# Side-chain changes in a minibinder against a Bacillus zinc ribbon protein

A phenylalanine in a loop, next to a cysteine of the zinc ribbon motif, is the most distinctive residue of the site examined here. It belongs to the target, a TFIIB-type zinc ribbon-containing protein from Bacillus, whose sequence below may represent a single domain.

Target sequence: MANTCPYCGTNLKKERDFFFCDFCDMNLPLDQIQKDGERIQINNREIISTYLNMTTPELMTFSTWELILLLREARKMRASLYKRKDELLQSFKLSTKKMYVIENILKVRLGYIPANLNKSFLNNYKKNIENPKYKEKMLIWEK

Starting minibinder, 64 residues: MPWLEPRLSRMRLWAEAIRELAELAEGSEDPGEALRTIKRISRWAELLRKKVERVIERLRKERS

In silico complex, binder last:
Amino acid sequence: MANTCPYCGTNLKKERDFFFCDFCDMNLPLDQIQKDGERIQINNREIISTYLNMTTPELMTFSTWELILLLREARKMRASLYKRKDELLQSFKLSTKKMYVIENILKVRLGYIPANLNKSFLNNYKKNIENPKYKEKMLIWEK
Amino acid sequence: MPWLEPRLSRMRLWAEAIRELAELAEGSEDPGEALRTIKRISRWAELLRKKVERVIERLRKERS
């Protein structure tokens, strides 16, 4: 079972007191690493809208499943704020920015930005993570 | 050039991350935390530079 970088998903090199990510060129303490496949797995972590206040580095450590759910929340919030854009312009701009950040992370992980995050998409993701070719495709490598 | 867009997406992601780290350092009241954040900026900026250099190298080869 390999240890992986929380930011890029690349396999880590074990050093004496830390793990090293070749891709990020970073030393990572033991409590920040992820396990192989952890990034793509489905979990029961509750996703709430306050997570949209997290920074881009913090969001990069979320699993793909968590980011999919959070993108749904960001899109709902943005749509709601658009209805009152004249009154809530700053909130609308912020939600739009966070939506784009999450979309960029997912584009790196999925190879595209999901257009519809409906039940069919979520069910397909659940089925796809059981497929070895799909798992390999979702791992982030730079060649 | 379909290979280019994923690389640009990574550049945007890392650039936004660096920008946010700078804001965190600016708001930090603890000098130790500020130093750790600035060191992280330095490491991530070097990563971004390496990503840019790889794209430049590939574009030069495709122009040839």

Every structure and outcome here comes from computation, with no experimental measurement. The starting design, which has no reliably predicted position on the target, is the first lead. Each mutant is made from the current lead and compared with it.

## Lys50 to Tyr

Binder Lys50, in helix 2, has no assignable target partner. Its change to Tyr underperforms in silico and is dropped. The mutant also lacks a dependable placement, so contacts cannot explain the loss.

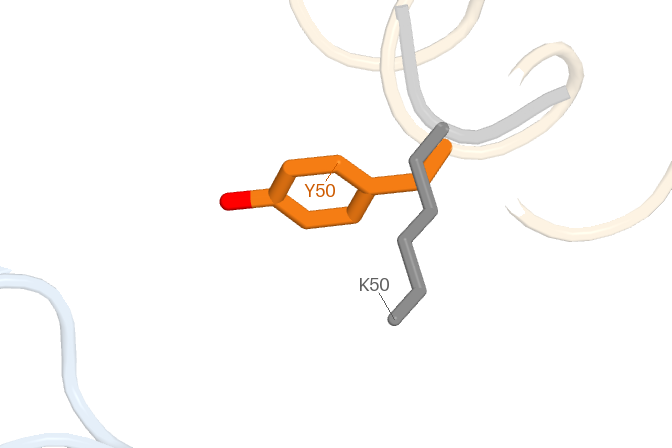
Lys50 to Tyr, with the old binder laid onto the new pose, the old side chain gray and the new one orange; target residues, blue in close-ups, are too distant to appear here. These views use one predicted model apiece and draw its polar contacts as dashes; the discussion ignores those that don't recur across predictions.

## Ser9 to Ile

Binder Ser9, in helix 1, likewise has no defined contacts. Changing it to Ile is predicted to be advantageous, and this mutant becomes the current lead. The binder now adopts a defined position, with Ile9 against target Asn104, Lys107 and Val108. A branched hydrocarbon probably covers the valine and the nonpolar stem of the lysine better than a small, polar serine can.

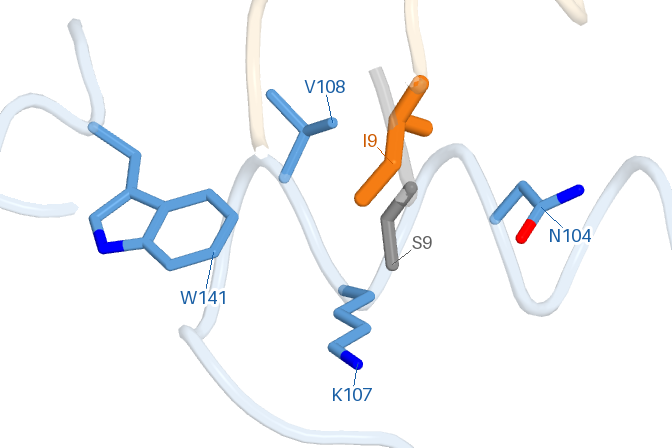
Ser9 to Ile, with target Asn104, Lys107, Val108 and Trp141.

## Glu5 to Asp and Arg10 to Gly

In binder helix 1, Glu5 forms a salt bridge with target Lys107, and Arg10 rests against target Val108. Changing them to Asp and Gly, respectively, brings a large predicted loss, and neither change is kept. The binder can no longer be placed with confidence. The shorter Asp may fail to reach the lysine, or Gly may loosen the helix, but the effects are not separated.

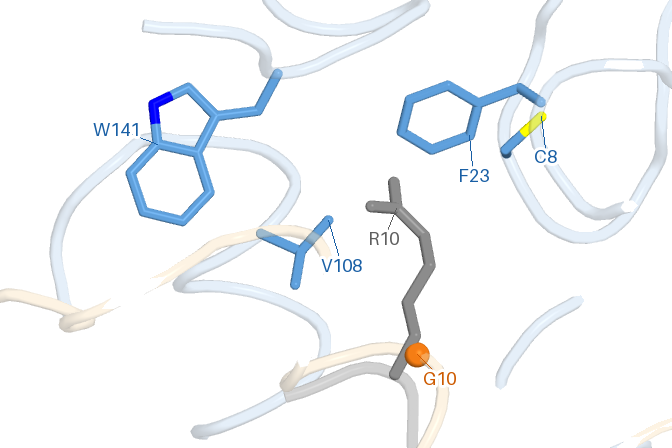
Arg10 to Gly, with the mutant laid onto the earlier pose beside target Cys8, Phe23, Val108 and Trp141.

## Arg43 to Leu

Arg43, in binder helix 2, only grazes target Asn27. Leu is predicted to be tolerated, with no clear gain, so the current lead stands. Leu43 has no persistent target contact, while binder Trp14 gains one with target Tyr7. The arginine apparently contributes little.

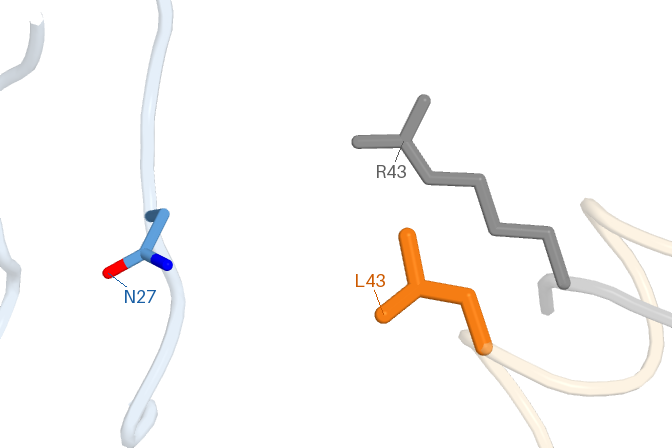
Arg43 to Leu, with target Asn27.

## Leu13 to Ala

Leu13, in binder helix 1, nestles among target Thr56, Asn104 and Ile105. The Ala mutant underperforms by a wide margin in silico and is discarded. No reliable binding geometry remains, plausibly because a methyl group cannot fill the space that leucine occupies between these target helices.

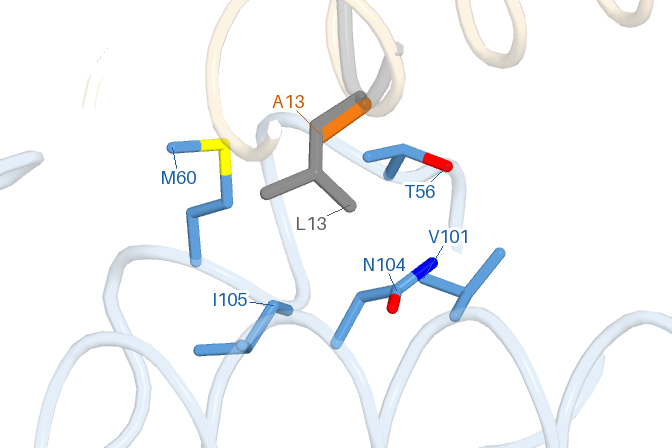
Leu13 to Ala, superimposed on the earlier pose, with target Thr56, Met60, Val101, Asn104 and Ile105.

## Leu13 to Phe

The same binder leucine, in contact with target Thr56, Asn104 and Ile105, changes to Phe. This is predicted to be severely damaging, and Leu stays. The complex again becomes uncertain. Hydrophobicity alone seems insufficient here, since a broad, rigid ring may not fit where a branched chain does.

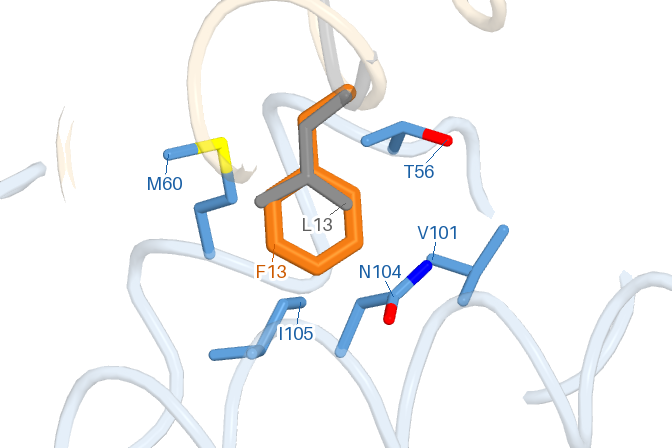
Leu13 to Phe, superimposed on the earlier pose, with target Thr56, Met60, Val101, Asn104 and Ile105.

## Arg10 to Ala

Binder Arg10, which lies against target Val108, changes to Ala. The predicted effect is neutral, and the change is not adopted. Ala10 contacts target Trp141 instead. The long, charged side chain thus appears dispensable, suggesting that the earlier loss with Asp5 and Gly10 reflects the shortened acid, the flexibility of glycine, or both.

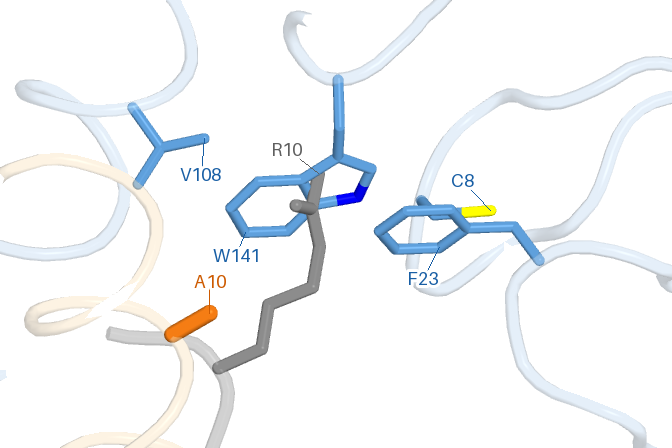
Arg10 to Ala, with target Cys8, Phe23, Val108 and Trp141.

## Arg12 to Gly

Arg12, in binder helix 1, makes marginal contact with target Asn104. The Gly mutant performs about as well in silico as the current lead, which is retained. Gly12 has no lasting target partner. This position probably lies at the rim of the interface, where losing a side chain costs little.

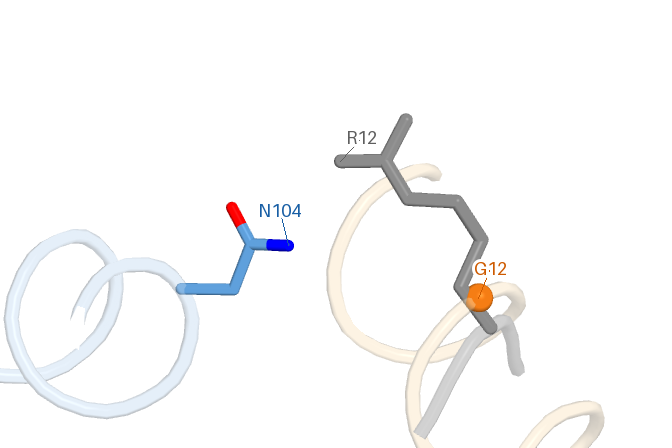
Arg12 to Gly, with target Asn104.

## Glu20 to Lys

Glu20, in binder helix 1, lies against target Thr55 and Thr56, hydrogen bonds to the backbone and side chain of Thr56, and forms a salt bridge with target Lys98. A large predicted loss follows its change to Lys, so Glu is kept. The mutant has no trustworthy docked position. Lysine cannot accept hydrogen bonds as a carboxylate does, and it probably turns attraction to target Lys98 into repulsion.

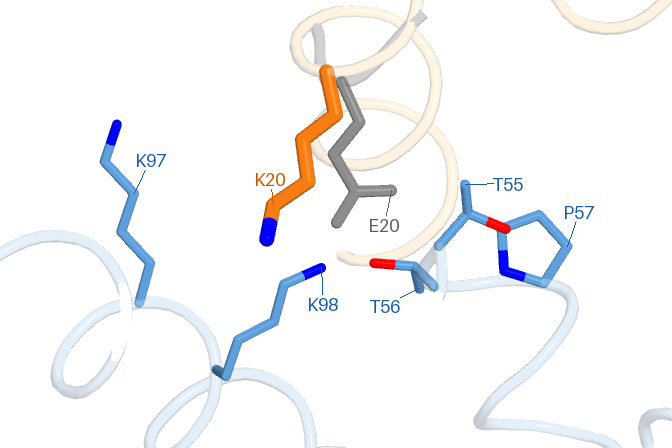
Glu20 to Lys, superimposed on the earlier pose, with target Thr55, Thr56, Pro57, Lys97 and Lys98.

## Glu16 to Asp and Ala17 to Ile

In binder helix 1, Glu16 brushes target Thr56 and Val101, while Ala17 sits against target Pro57. With Asp16 and Ile17, the mutant strongly underperforms in silico and is set aside. Its placement is unreliable. Ile may crowd the proline, and Asp favors helices less than Glu does, but neither change is tested alone.

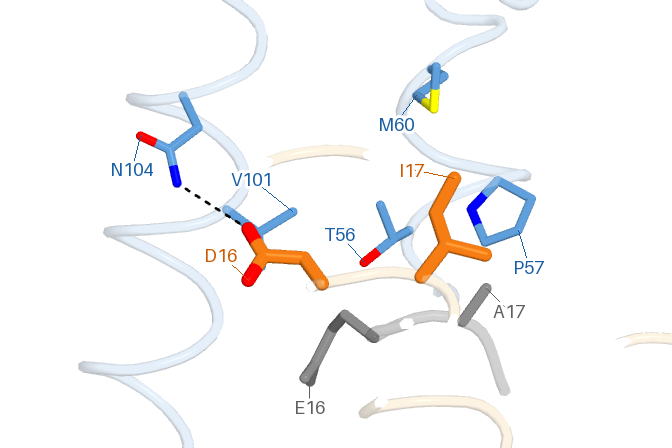
Ala17 to Ile and Glu16 to Asp, with target Thr56, Pro57, Met60, Val101 and Asn104.

## Leu13 to Gln and Glu20 to Tyr

Binder Leu13, next to target Thr56, Asn104 and Ile105, becomes Gln, and binder Glu20, which engages target Thr55, Thr56 and Lys98, becomes Tyr. The pair is predicted to be highly damaging and is not carried forward. No well-defined complex emerges. Gln brings a polar amide into a largely nonpolar contact, and Tyr cannot form the salt bridge, so either could be responsible.

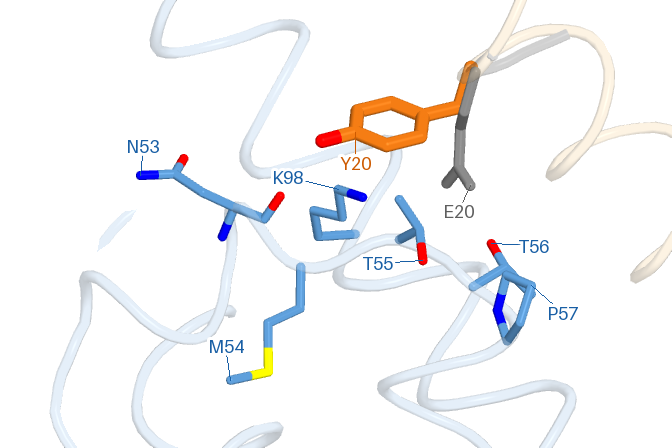
Glu20 to Tyr, superimposed on the earlier pose, with target Asn53, Met54, Thr55, Thr56, Pro57 and Lys98.

## Leu21 to Tyr

Leu21, in binder helix 1, makes no consistent contact with the target. With Tyr in its place, the mutant far outperforms the current lead in silico and replaces it, keeping Ile9. Tyr21 reaches target Thr55 and Pro57. Elsewhere, binder Arg7 gains a hydrogen bond to the backbone of target Glu142, and binder Lys50 meets target Asp25. Aromatic rings often pair well with proline, and this added contact may steady the whole binder.

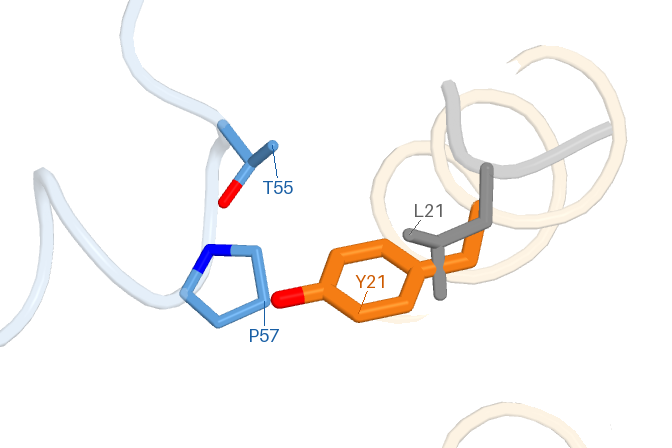
Leu21 to Tyr, with target Thr55 and Pro57.

## Leu13 to Phe alongside Tyr21

Binder Leu13 still contacts target Thr56, Asn104 and Ile105 in the current lead, and again changes to Phe. The result is a large predicted loss, leaving the lead as it is. The binder loses its defined position, suggesting that Tyr21 cannot compensate for a poor fit in the middle of the helix.

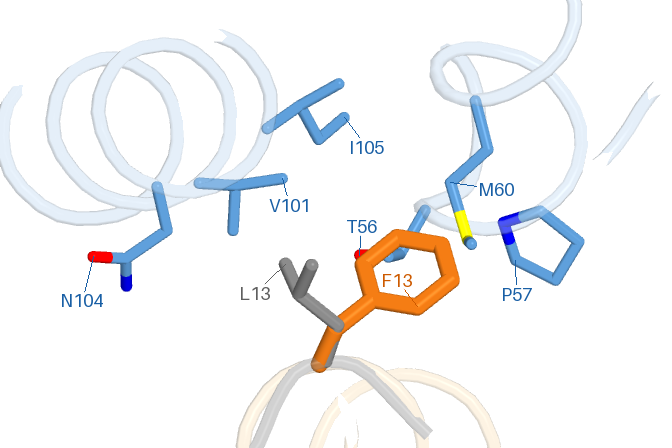
Leu13 to Phe, superimposed on the earlier pose, with target Thr56, Pro57, Met60, Val101, Asn104 and Ile105.

## Arg10 to Met and Trp14 to Tyr

In helix 1 of the current lead, Arg10 contacts target Phe23, Val108 and Glu142, and Trp14 contacts target Tyr7, Pro57 and Met60. Changing them to Met and Tyr, respectively, yields a predicted gain, and both pass into the new lead.

Met10 lies among target Phe23, Met60 and Val108, while Tyr14 hydrogen bonds to the backbone of target Cys24 and leans on target Met26. Binder Arg7, Arg19 and Leu47 gain contacts with target Phe23, Lys97 and Met26, respectively. In exchange, binder Leu13 parts from target Asn104, binder Arg43 leaves target Met26, and binder Lys50 loses a salt bridge to target Asp25. Uncharged Met plausibly suits its nonpolar surroundings, and Tyr offers a hydroxyl to the target loop, but neither change can be credited alone.

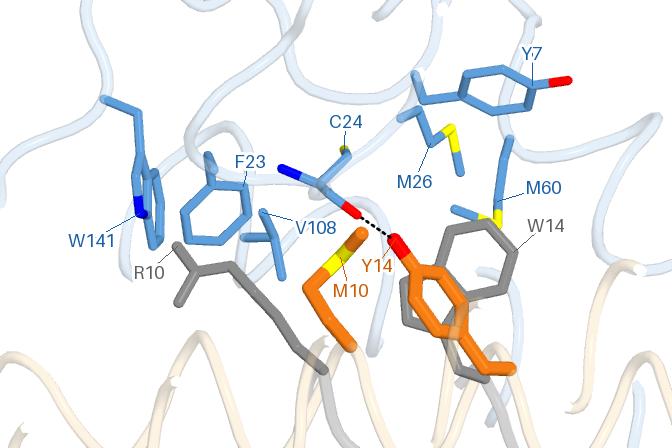
Arg10 to Met and Trp14 to Tyr, with target Tyr7, Phe23, Cys24, Met26, Met60, Val108 and Trp141.

## Arg7 to His and Leu13 to Gln

In binder helix 1, Arg7 now rests on target Phe23, and Leu13 on target Thr56, Met60 and Ile105. The mutant carrying His7 and Gln13 underperforms sharply in silico and is rejected. The binder shifts, leaving His7 without a stable partner and Gln13 only skimming target Met60, Asn104 and Ile105. Binder Arg19 and Arg54 also lose their packing against target Lys97 and Asp25, respectively. Loss of the leucine is a likely cause, given the other mutants at that position, although His7 may contribute.

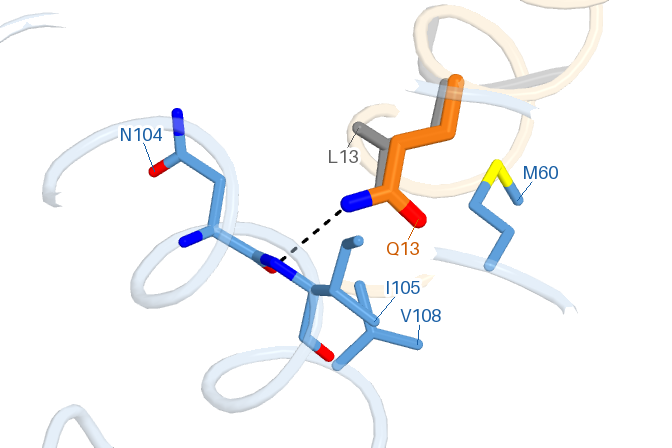
Leu13 to Gln, with the old binder laid onto the new pose beside target Met60, Asn104, Ile105 and Val108.

## Leu13 to Ala alongside Met10, Tyr14 and Tyr21

Binder Leu13, bridging target Thr56, Met60 and Ile105, changes on its own to Ala. This is predicted to be strongly damaging, and the current lead is kept. Ala13 reaches only target Met60, while binder Tyr14 loses target Met26 and binder Arg19 loses target Lys97. An underfilled center probably loosens the surrounding interface as well.

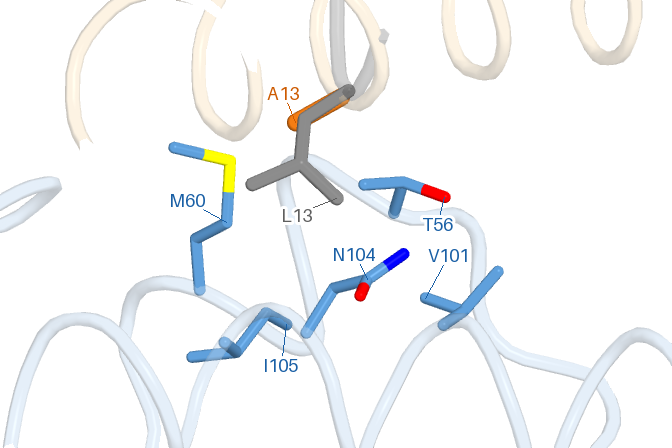
Leu13 to Ala, with target Thr56, Met60, Val101, Asn104 and Ile105.

## Ser9 to Ile, Arg10 to Met, Trp14 to Tyr and Leu21 to Tyr together

The best design combines these four changes. It far outperforms the starting design in silico, and its interface is predicted with confidence.

Final sequence: MPWLEPRLIMMRLYAEAIREYAELAEGSEDPGEALRTIKRISRWAELLRKKVERVIERLRKERS

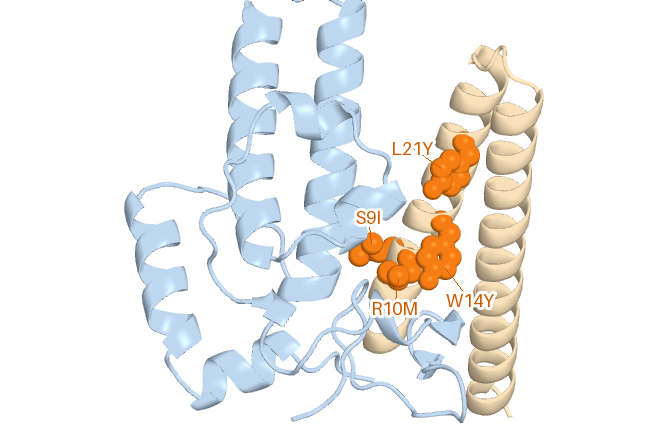
The final complex, with the target pale blue, the binder pale orange and the side chains that differ from the start as orange spheres.

The predictions favor a binder helix that presents a closely fitting nonpolar face. At its center is Leu13, against target Thr56, Met60 and Ile105. Toward one end, a branched hydrophobic residue at binder position 9 covers target Asn104, Lys107 and Val108. Toward the other, a small Ala17 and an aromatic Tyr21 meet target Pro57. Binder Met10 and Tyr14 are favored as a pair, supplying nonpolar contact around target Phe23 and a hydrogen bond to the target Cys24 backbone.

Acidic binder residues flank this face, with Glu20 engaging target Thr56 and Lys98, and Glu5 pairing with target Lys107. Other modelled contacts remain untested: binder Pro6 lies against target Phe23 and Trp141, while in helix 2, Trp44 and Leu47 cover target Met26, and Lys51 and Arg54 form salt bridges with target Asp25. Binder positions 12 and 43 appear more permissive.

The predictions argue most clearly against shrinking binder Leu13 to Ala, enlarging it to Phe, or reversing the charge of Glu20. Less certainly, because the evidence comes from paired changes, they also disfavor a polar residue at binder position 13, bulk at 17, glycine at 10 and shorter acids at 5 and 16.